The target was SH3 domain-binding glutamic acid-rich-like protein 3, from Clupeocephala.

Target sequence: MGIKLYYTTVTASRTVKSQQAEVMRILDSKSIKYELIDISVGGELRDEMRSKAGDPTAVPPQLFNEDQYCGNYEMFSEAVEADEVEQFLKLA

Starting antibody Fv, numbered sequentially along each chain: VH: QVQLVQSGAEVKKPGASVKVSCKAFGYTFIKYKIHWVRQAPGQGLEWVGWINAKSGKTNYAQKFQGRVTMTRDTSISTAYMELSRLRSDDTAVYYCARLEPYSRSLDIWGQGTMVTVSS VL: DIQMTQSPSSVSASVGDRVTIACRASESIVYMLNWYQQRPGKAPQLLINAADDLSSGVPSRFSGSGSGTDFTLTINSLQPEDFATYYCQQNRTSNFTFGGGTKLEIK

Modelled complex:
């Protein structure tokens, strides 16, 4: 309900595709519900993602709890290693 | 140079068990999962399950739960699949394949092992 | 489990033709779809991952597209070595599932 994952289905980067898939897999394995927002369907969604993240160069994946920015893939990966994913997502 | 080499063909009677081996060469065995996929004559590919070579953890397709056991021996870089209570419809070529962890694709396949279950 | 449906089950074509093979998932797999090529008597080989990323060494005449539930493999200007069976496979879940295959035969 509150977790949003901005991602792209149309990307040239194999790395971004792999990172997005890993995020989805980890969220699914933890039974964390999330909404997928595909920025490839329009430039407005990419601009929204970047504006809400406060970073005009931000690239997917980007994670939010409602309108609160949680972080990018690197920050998510660090949270996974620390076993703090729920805290990272502001769910705890 | 990177390859998976499987054990030879087997002929079994219904009710028996078969154990197929899959030896890895040219890469660090414990860094990859091994998947097993079978193909009945003239038919498509059917996923059987996987084993994590490092931990030994497994995941089986529901159809095979209770009849399949996957193991490995890290000292000889070999994965095994054992299928019990064989039926004639278990006749198939059984493949092992390496899962590339980043793309989650089966990038290296063994040559296949024909298992024939004669009624 | 996510069911994968391929169509057509077989297609006859000539060298030089353009062929399109469809794959449909029973629920969204985003872009988490692989394509494999299996030549007669051989093990499958990875062709495409993540819907459209060609595996190393795969000729550029192969391409993939799609997202969500509907995916397409296209082969431009068929060559003799392309006559094989093609399988799609979803990897969104830990329980992989394959499509039924599409056999591409020489006309």
């Amino acid at each position: 309900m509150g977790i949003k994952l901005y991602y792209t289905t149309v990307t040239a980067s194999r790395t971004v595709k792999s990172q997005q898939a890993e995020v989805m897999r980890i969220l699914d394995s933890k039974s964390i519900k999330y909404e997928l927002i595909d920025i490839s369907v329009g430039g407005e969604l990419r601009d929204e993602m970047r504006s809400k993240a406060g970073d005009p160069t931000a690239v997917p994946p980007q994670l939010f709890n409602e309108d609160q920015y949680c972080g990018n893939y690197e920050m998510f990966s660090e949270a996974v290693e620390a076993d703090e994913v729920e805290q990272f997502l502001k769910l705890a | 140079q990177v390859q998976l080499v499987q054990s030879g063909a087997e002929v079994k009677k219904p009710g028996a068990s078969v154990k197929v081996s899959c030896k890895a060469f040219g890469y660090t065995f414990i860094k990859y999962k091994i998947h097993w996929v079978r193909q009945a004559p003239g038919q498509g590919l059917e996923w059987v399950g996987w084993i994590n070579a490092k931990s030994g953890k497994t995941n089986y397709a529901q159809k095979f739960q209770g009849r399949v056991t996957m193991t490995r021996d890290t000292s000889i870089s070999t994965a095994y699949m054992e299928l019990s209570r064989l039926r004639s419809d278990d006749t198939a070529v059984y493949y092992c394949a390496r899962l590339e962890p980043y793309s989650r694709s089966l990038d290296i396949w063994g040559q296949g092992t024909m298992v024939t279950v004669s009624s | 489990d996510i069911q994968m449906t391929q169509s057509p089950s077989s297609v006859s074509a000539s060298v030089g033709d353009r062929v399109t093979i469809a794959c449909r998932a029973s629920e969204s797999i985003v872009y988490m779809l692989n394509w494999y090529q299996q030549r007669p008597g051989k093990a499958p080989q990875l062709l495409i991952n993540a819907a459209d990323d060609l595996s190393s060494g795969v000729p550029s005449r192969f391409s993939g597209s799609g997202s969500g539930t509907d995916f397409t493999l296209t082969i431009n200007s068929l060559q003799p070595e392309d006559f094989a069976t093609y399988y799609c496979q979803q990897n969104r879940t830990s329980n992989f599932t394959f499509g039924g295959g599409t056999k591409l035969e020489i006309k």

Every structure and binding effect described here was computed, not measured.

## Light-chain R92M

Following light-chain R92M, the antibody was predicted to bind far more weakly than the starting design. In CDR-L3, the arginine had only grazed target D28 and Y34, yet with methionine the antibody could not be placed reliably. A positive charge near the acidic D28 may have mattered more than that faint contact suggested.

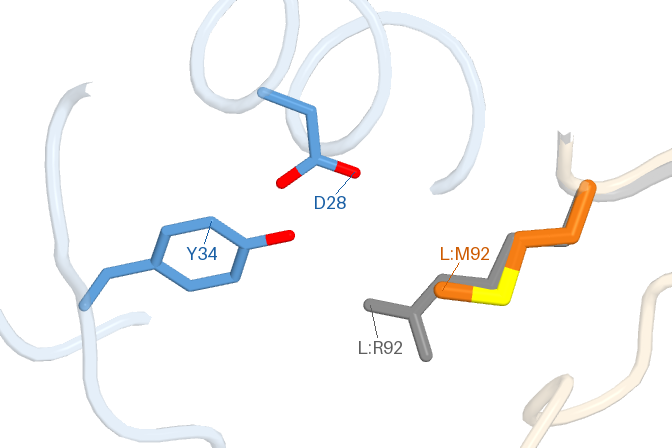
Light-chain R92M overlaid on the earlier pose, with the old side chain gray, the new one orange, and target D28 and Y34 blue. Only one of the repeated predictions is pictured each time, with dashes for its possible hydrogen bonds; the description keeps to bonds found in a majority of the models.

## Light-chain M32F

When light-chain M32F was introduced, predicted binding weakened sharply. This CDR-L1 methionine had rested against A21 and M24 on the target helix. The mutant's position was uncertain, but a rigid ring probably could not fit where a flexible chain had.

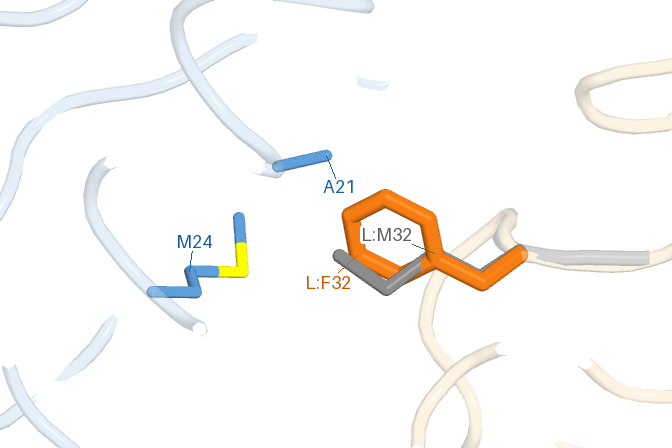
Light-chain M32F overlaid on the earlier pose, beside target A21 and M24.

## Light-chain Y31R+L54I

For this antibody, light-chain Y31R+L54I greatly hindered modelled binding. Y31, in CDR-L1, had lain against target K17 and hydrogen-bonded to its backbone and to target Q20. L54, in CDR-L2, had bonded to target R14 through its own backbone. No dependable complex emerged, and neither mutation could be blamed alone.

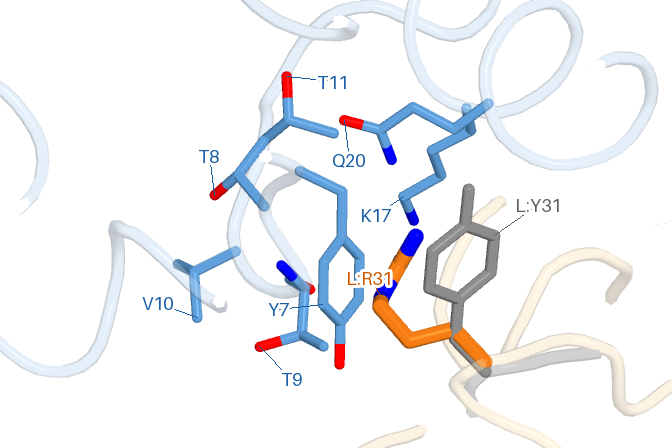
Light-chain Y31R overlaid on the earlier pose, near target Y7, K17 and Q20.

## Light-chain D53G

As far as predicted binding went, light-chain D53G was detrimental. This CDR-L2 aspartate had leaned on target R14 and formed a salt bridge with target K17. The mutant had no clear placement, and glycine presumably offered this basic patch too little.

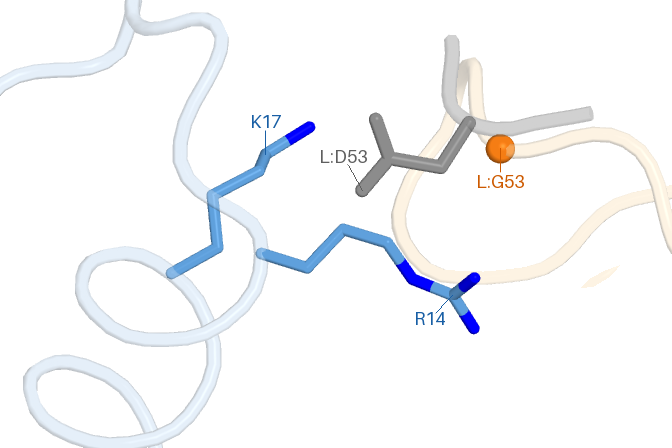
Light-chain D53G with target R14 and K17.

## Light-chain D53W

Following light-chain D53W, the antibody was expected to bind more weakly. Tryptophan can stack against positive side chains, but no trustworthy structure showed it doing so with target R14 or K17. Bulk apparently could not replace the salt bridge.

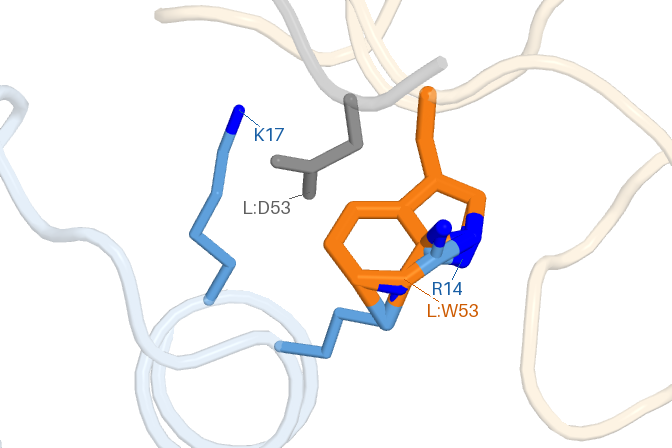
Light-chain D53W with target R14 and K17.

## Light-chain Y31W

When light-chain Y31W was introduced, computed binding fell steeply, and the docking became uncertain. Tryptophan kept an aromatic surface, but its larger ring and missing hydroxyl probably disrupted the fit that tyrosine had with target K17 and Q20.

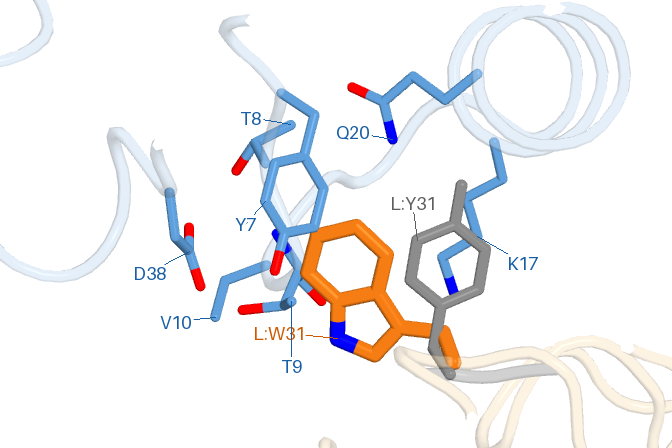
Light-chain Y31W overlaid on the earlier pose, near target Y7, K17, Q20 and D38.

## Light-chain D52Y

In the predictions, light-chain D52Y severely hindered binding. The CDR-L2 aspartate had formed a salt bridge with target K17, and the mutant found no convincing orientation. One plausible cause was a large ring crowding a site suited to a short polar group.

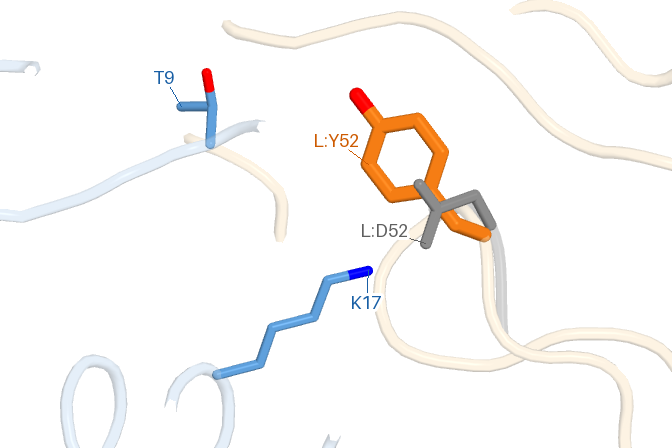
Light-chain D52Y overlaid on the earlier pose, beside target T9 and K17.

## Light-chain V30I

For modelled binding, light-chain V30I was highly detrimental. The CDR-L1 valine had nestled against target Y7 and M24. Adding just a methylene left the complex ill-defined, suggesting that this hydrophobic contact had little room to spare.

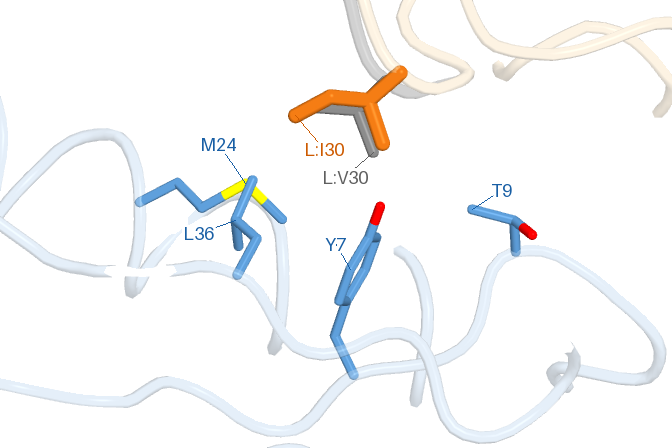
Light-chain V30I with target Y7, T9, M24 and L36.

## Light-chain M32I

After light-chain M32I, predicted binding was much weaker, with no reliable geometry. Isoleucine remained hydrophobic but branched close to the backbone. Together with the phenylalanine result, this suggested that target A21 and M24 suited a slender, flexible partner.

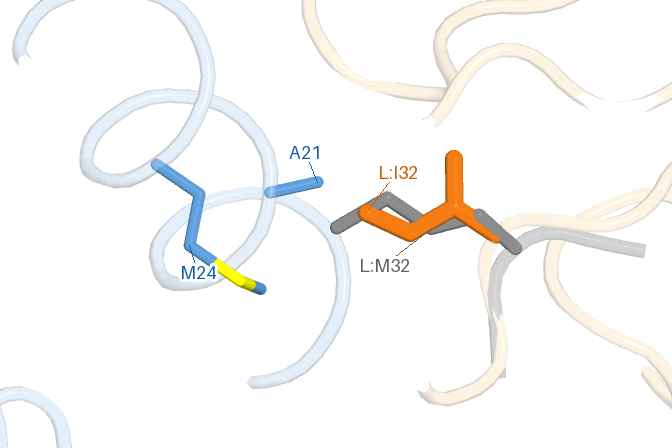
Light-chain M32I with target A21 and M24.

## Heavy-chain Y102T + light-chain Y31F

When heavy-chain Y102T + light-chain Y31F were introduced, expected binding weakened greatly. Y102, in CDR-H3, had pressed against target S18 and bonded to it through its own backbone. Threonine removed that ring, while phenylalanine removed a light-chain hydroxyl that had likely served target K17 or Q20. Either loss could explain why the antibody no longer docked clearly.

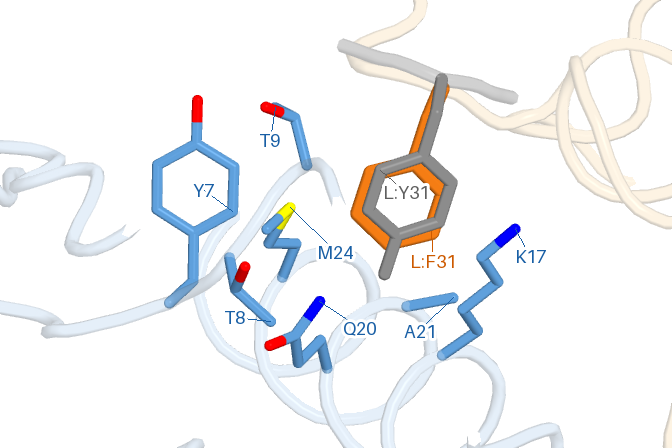
Light-chain Y31F among target residues including K17, Q20, A21 and M24.

## Light-chain D53Y

For this antibody, light-chain D53Y hindered predicted binding and left the new contacts uncertain. Glycine, tryptophan and tyrosine had now all fallen short here despite their different sizes, pointing to the lost negative charge beside target R14 and K17.

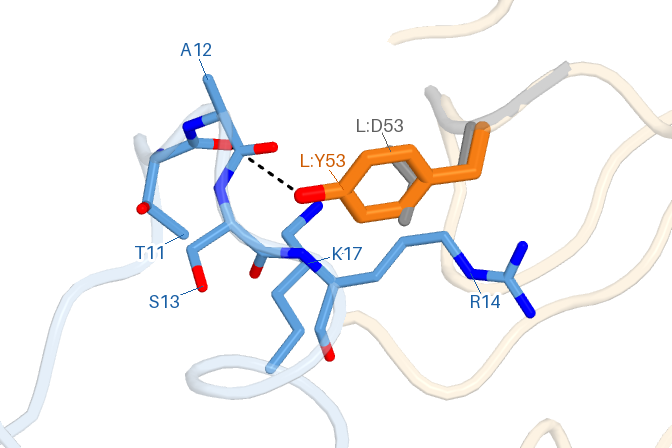
Light-chain D53Y with target T11, A12, S13, R14 and K17.

## Light-chain Y31Q

As far as computed binding went, light-chain Y31Q was very damaging, and no credible arrangement emerged. Glutamine could form hydrogen bonds, but probably could not reproduce tyrosine's packing against target K17. The starting sequence remained the best design so far.

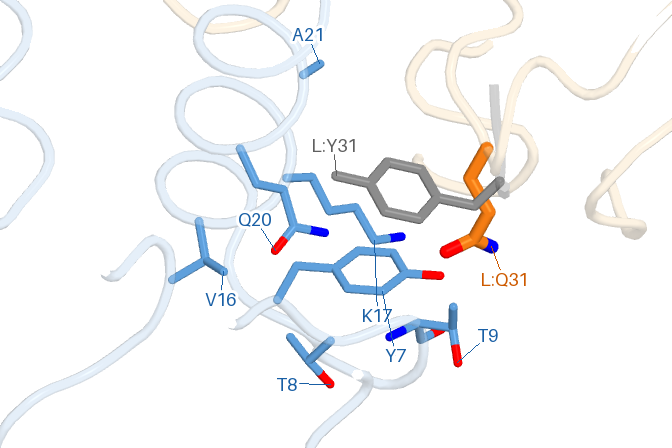
Light-chain Y31Q among target residues including V16, K17, Q20 and A21.

## Light-chain N49G

Following light-chain N49G, the antibody was predicted to bind about as strongly as before. The framework asparagine had merely brushed target R14, and glycine made no lasting contact. Heavy-chain Y102 gained packing with target R14 and a hydrogen bond to the target T15 backbone, without evident net benefit. The mutation was not kept.

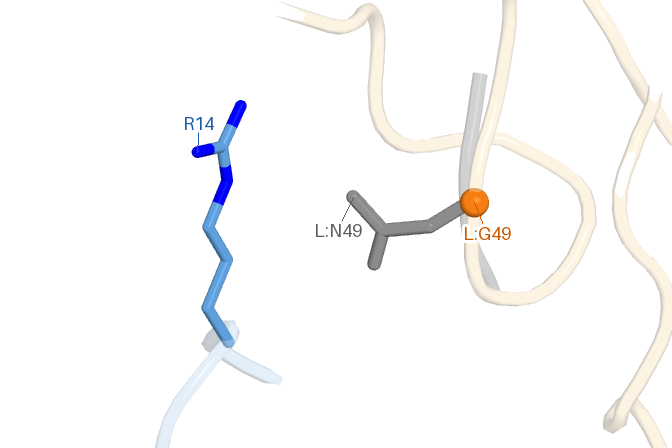
Light-chain N49G with target R14.

## Light-chain D52N

When light-chain D52N was introduced, predicted binding improved. The salt bridge to target K17 became a hydrogen bond, and light-chain M32 gained contact with target R25. Asparagine preserved the aspartate's size, and the charge may have been dispensable because light-chain D53 already paired with that lysine. This became the best design so far.

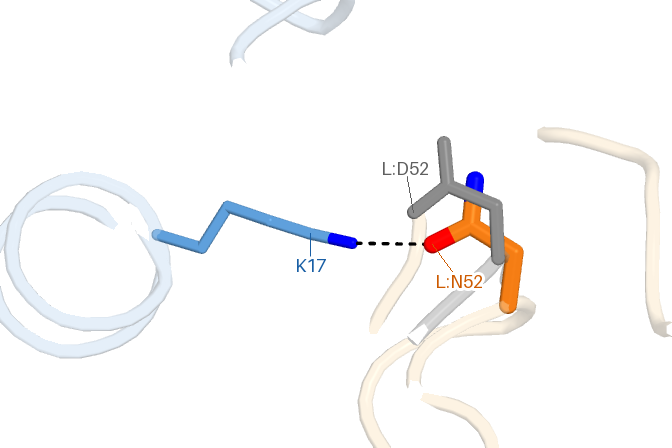
Light-chain D52N with target K17.

## Heavy-chain R104W

Added to that design, heavy-chain R104W helped modelled binding. The CDR-H3 arginine had lain against target R25, bringing positive charges together. Tryptophan kept the packing and presumably relieved the repulsion, offering an aromatic face of the kind arginine favors. It was carried forward with light-chain D52N.

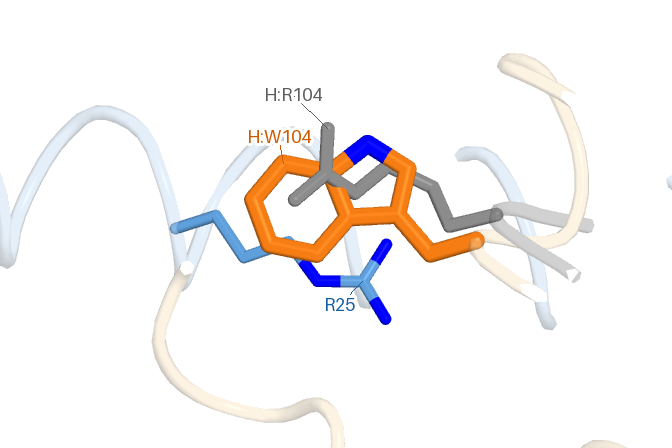
Heavy-chain R104W with target R25.

## Heavy-chain W104Y + light-chain S55E

For predicted binding, heavy-chain W104Y + light-chain S55E was beneficial relative to the best design so far. Tyrosine sat against target R25 as tryptophan had, while light-chain position 55, in CDR-L2, made no persistent target contact before or after. The contacts did not explain the gain, and neither mutation could take sole credit. Both were kept.

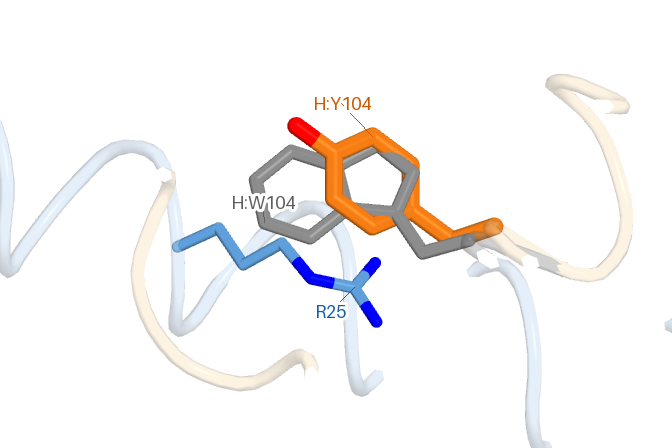
Heavy-chain W104Y with target R25.

## What the predictions favored

The best design overall combined heavy-chain R104Y with light-chain D52N+S55E: VH: QVQLVQSGAEVKKPGASVKVSCKAFGYTFIKYKIHWVRQAPGQGLEWVGWINAKSGKTNYAQKFQGRVTMTRDTSISTAYMELSRLRSDDTAVYYCARLEPYSYSLDIWGQGTMVTVSS VL: DIQMTQSPSSVSASVGDRVTIACRASESIVYMLNWYQQRPGKAPQLLINAANDLESGVPSRFSGSGSGTDFTLTINSLQPEDFATYYCQQNRTSNFTFGGGTKLEIK

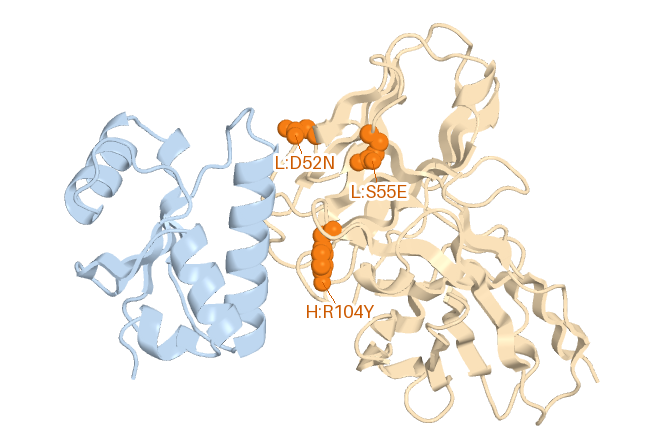
The whole final complex, with the target pale blue, the antibody pale orange, and side chains that differed from the start as orange spheres.

This design was predicted to bind far better than the start, with a confidently modelled interface centered on the target's helical residues from R14 to D28.

In CDR-L1, the predictions favored a close fit: compact light-chain V30 against target Y7 and M24, flexible light-chain M32 against target A21, M24 and R25, and light-chain Y31 supplying both a ring and hydrogen bonds around target K17 and Q20. At the target's basic R14 and K17, they favored acidic light-chain D53 beside small, neutral N52, supported by backbone hydrogen bonds from light-chain A50 and L54.

Heavy-chain Y102 hydrogen-bonded to target T15 and S18. Target R25 was best served by an uncharged aromatic at heavy-chain position 104, and it also hydrogen-bonded to light-chain N91. Arginine was favored at light-chain position 92, where it ultimately formed a salt bridge with target D28 and a hydrogen bond with target Y34.

The predictions argued against a positive charge facing target R25, against removing the charges of light-chain D53 or R92, and against replacing light-chain Y31. They also disfavored extra bulk or branching at light-chain positions 30, 32 and 52, even when the mutation looked conservative.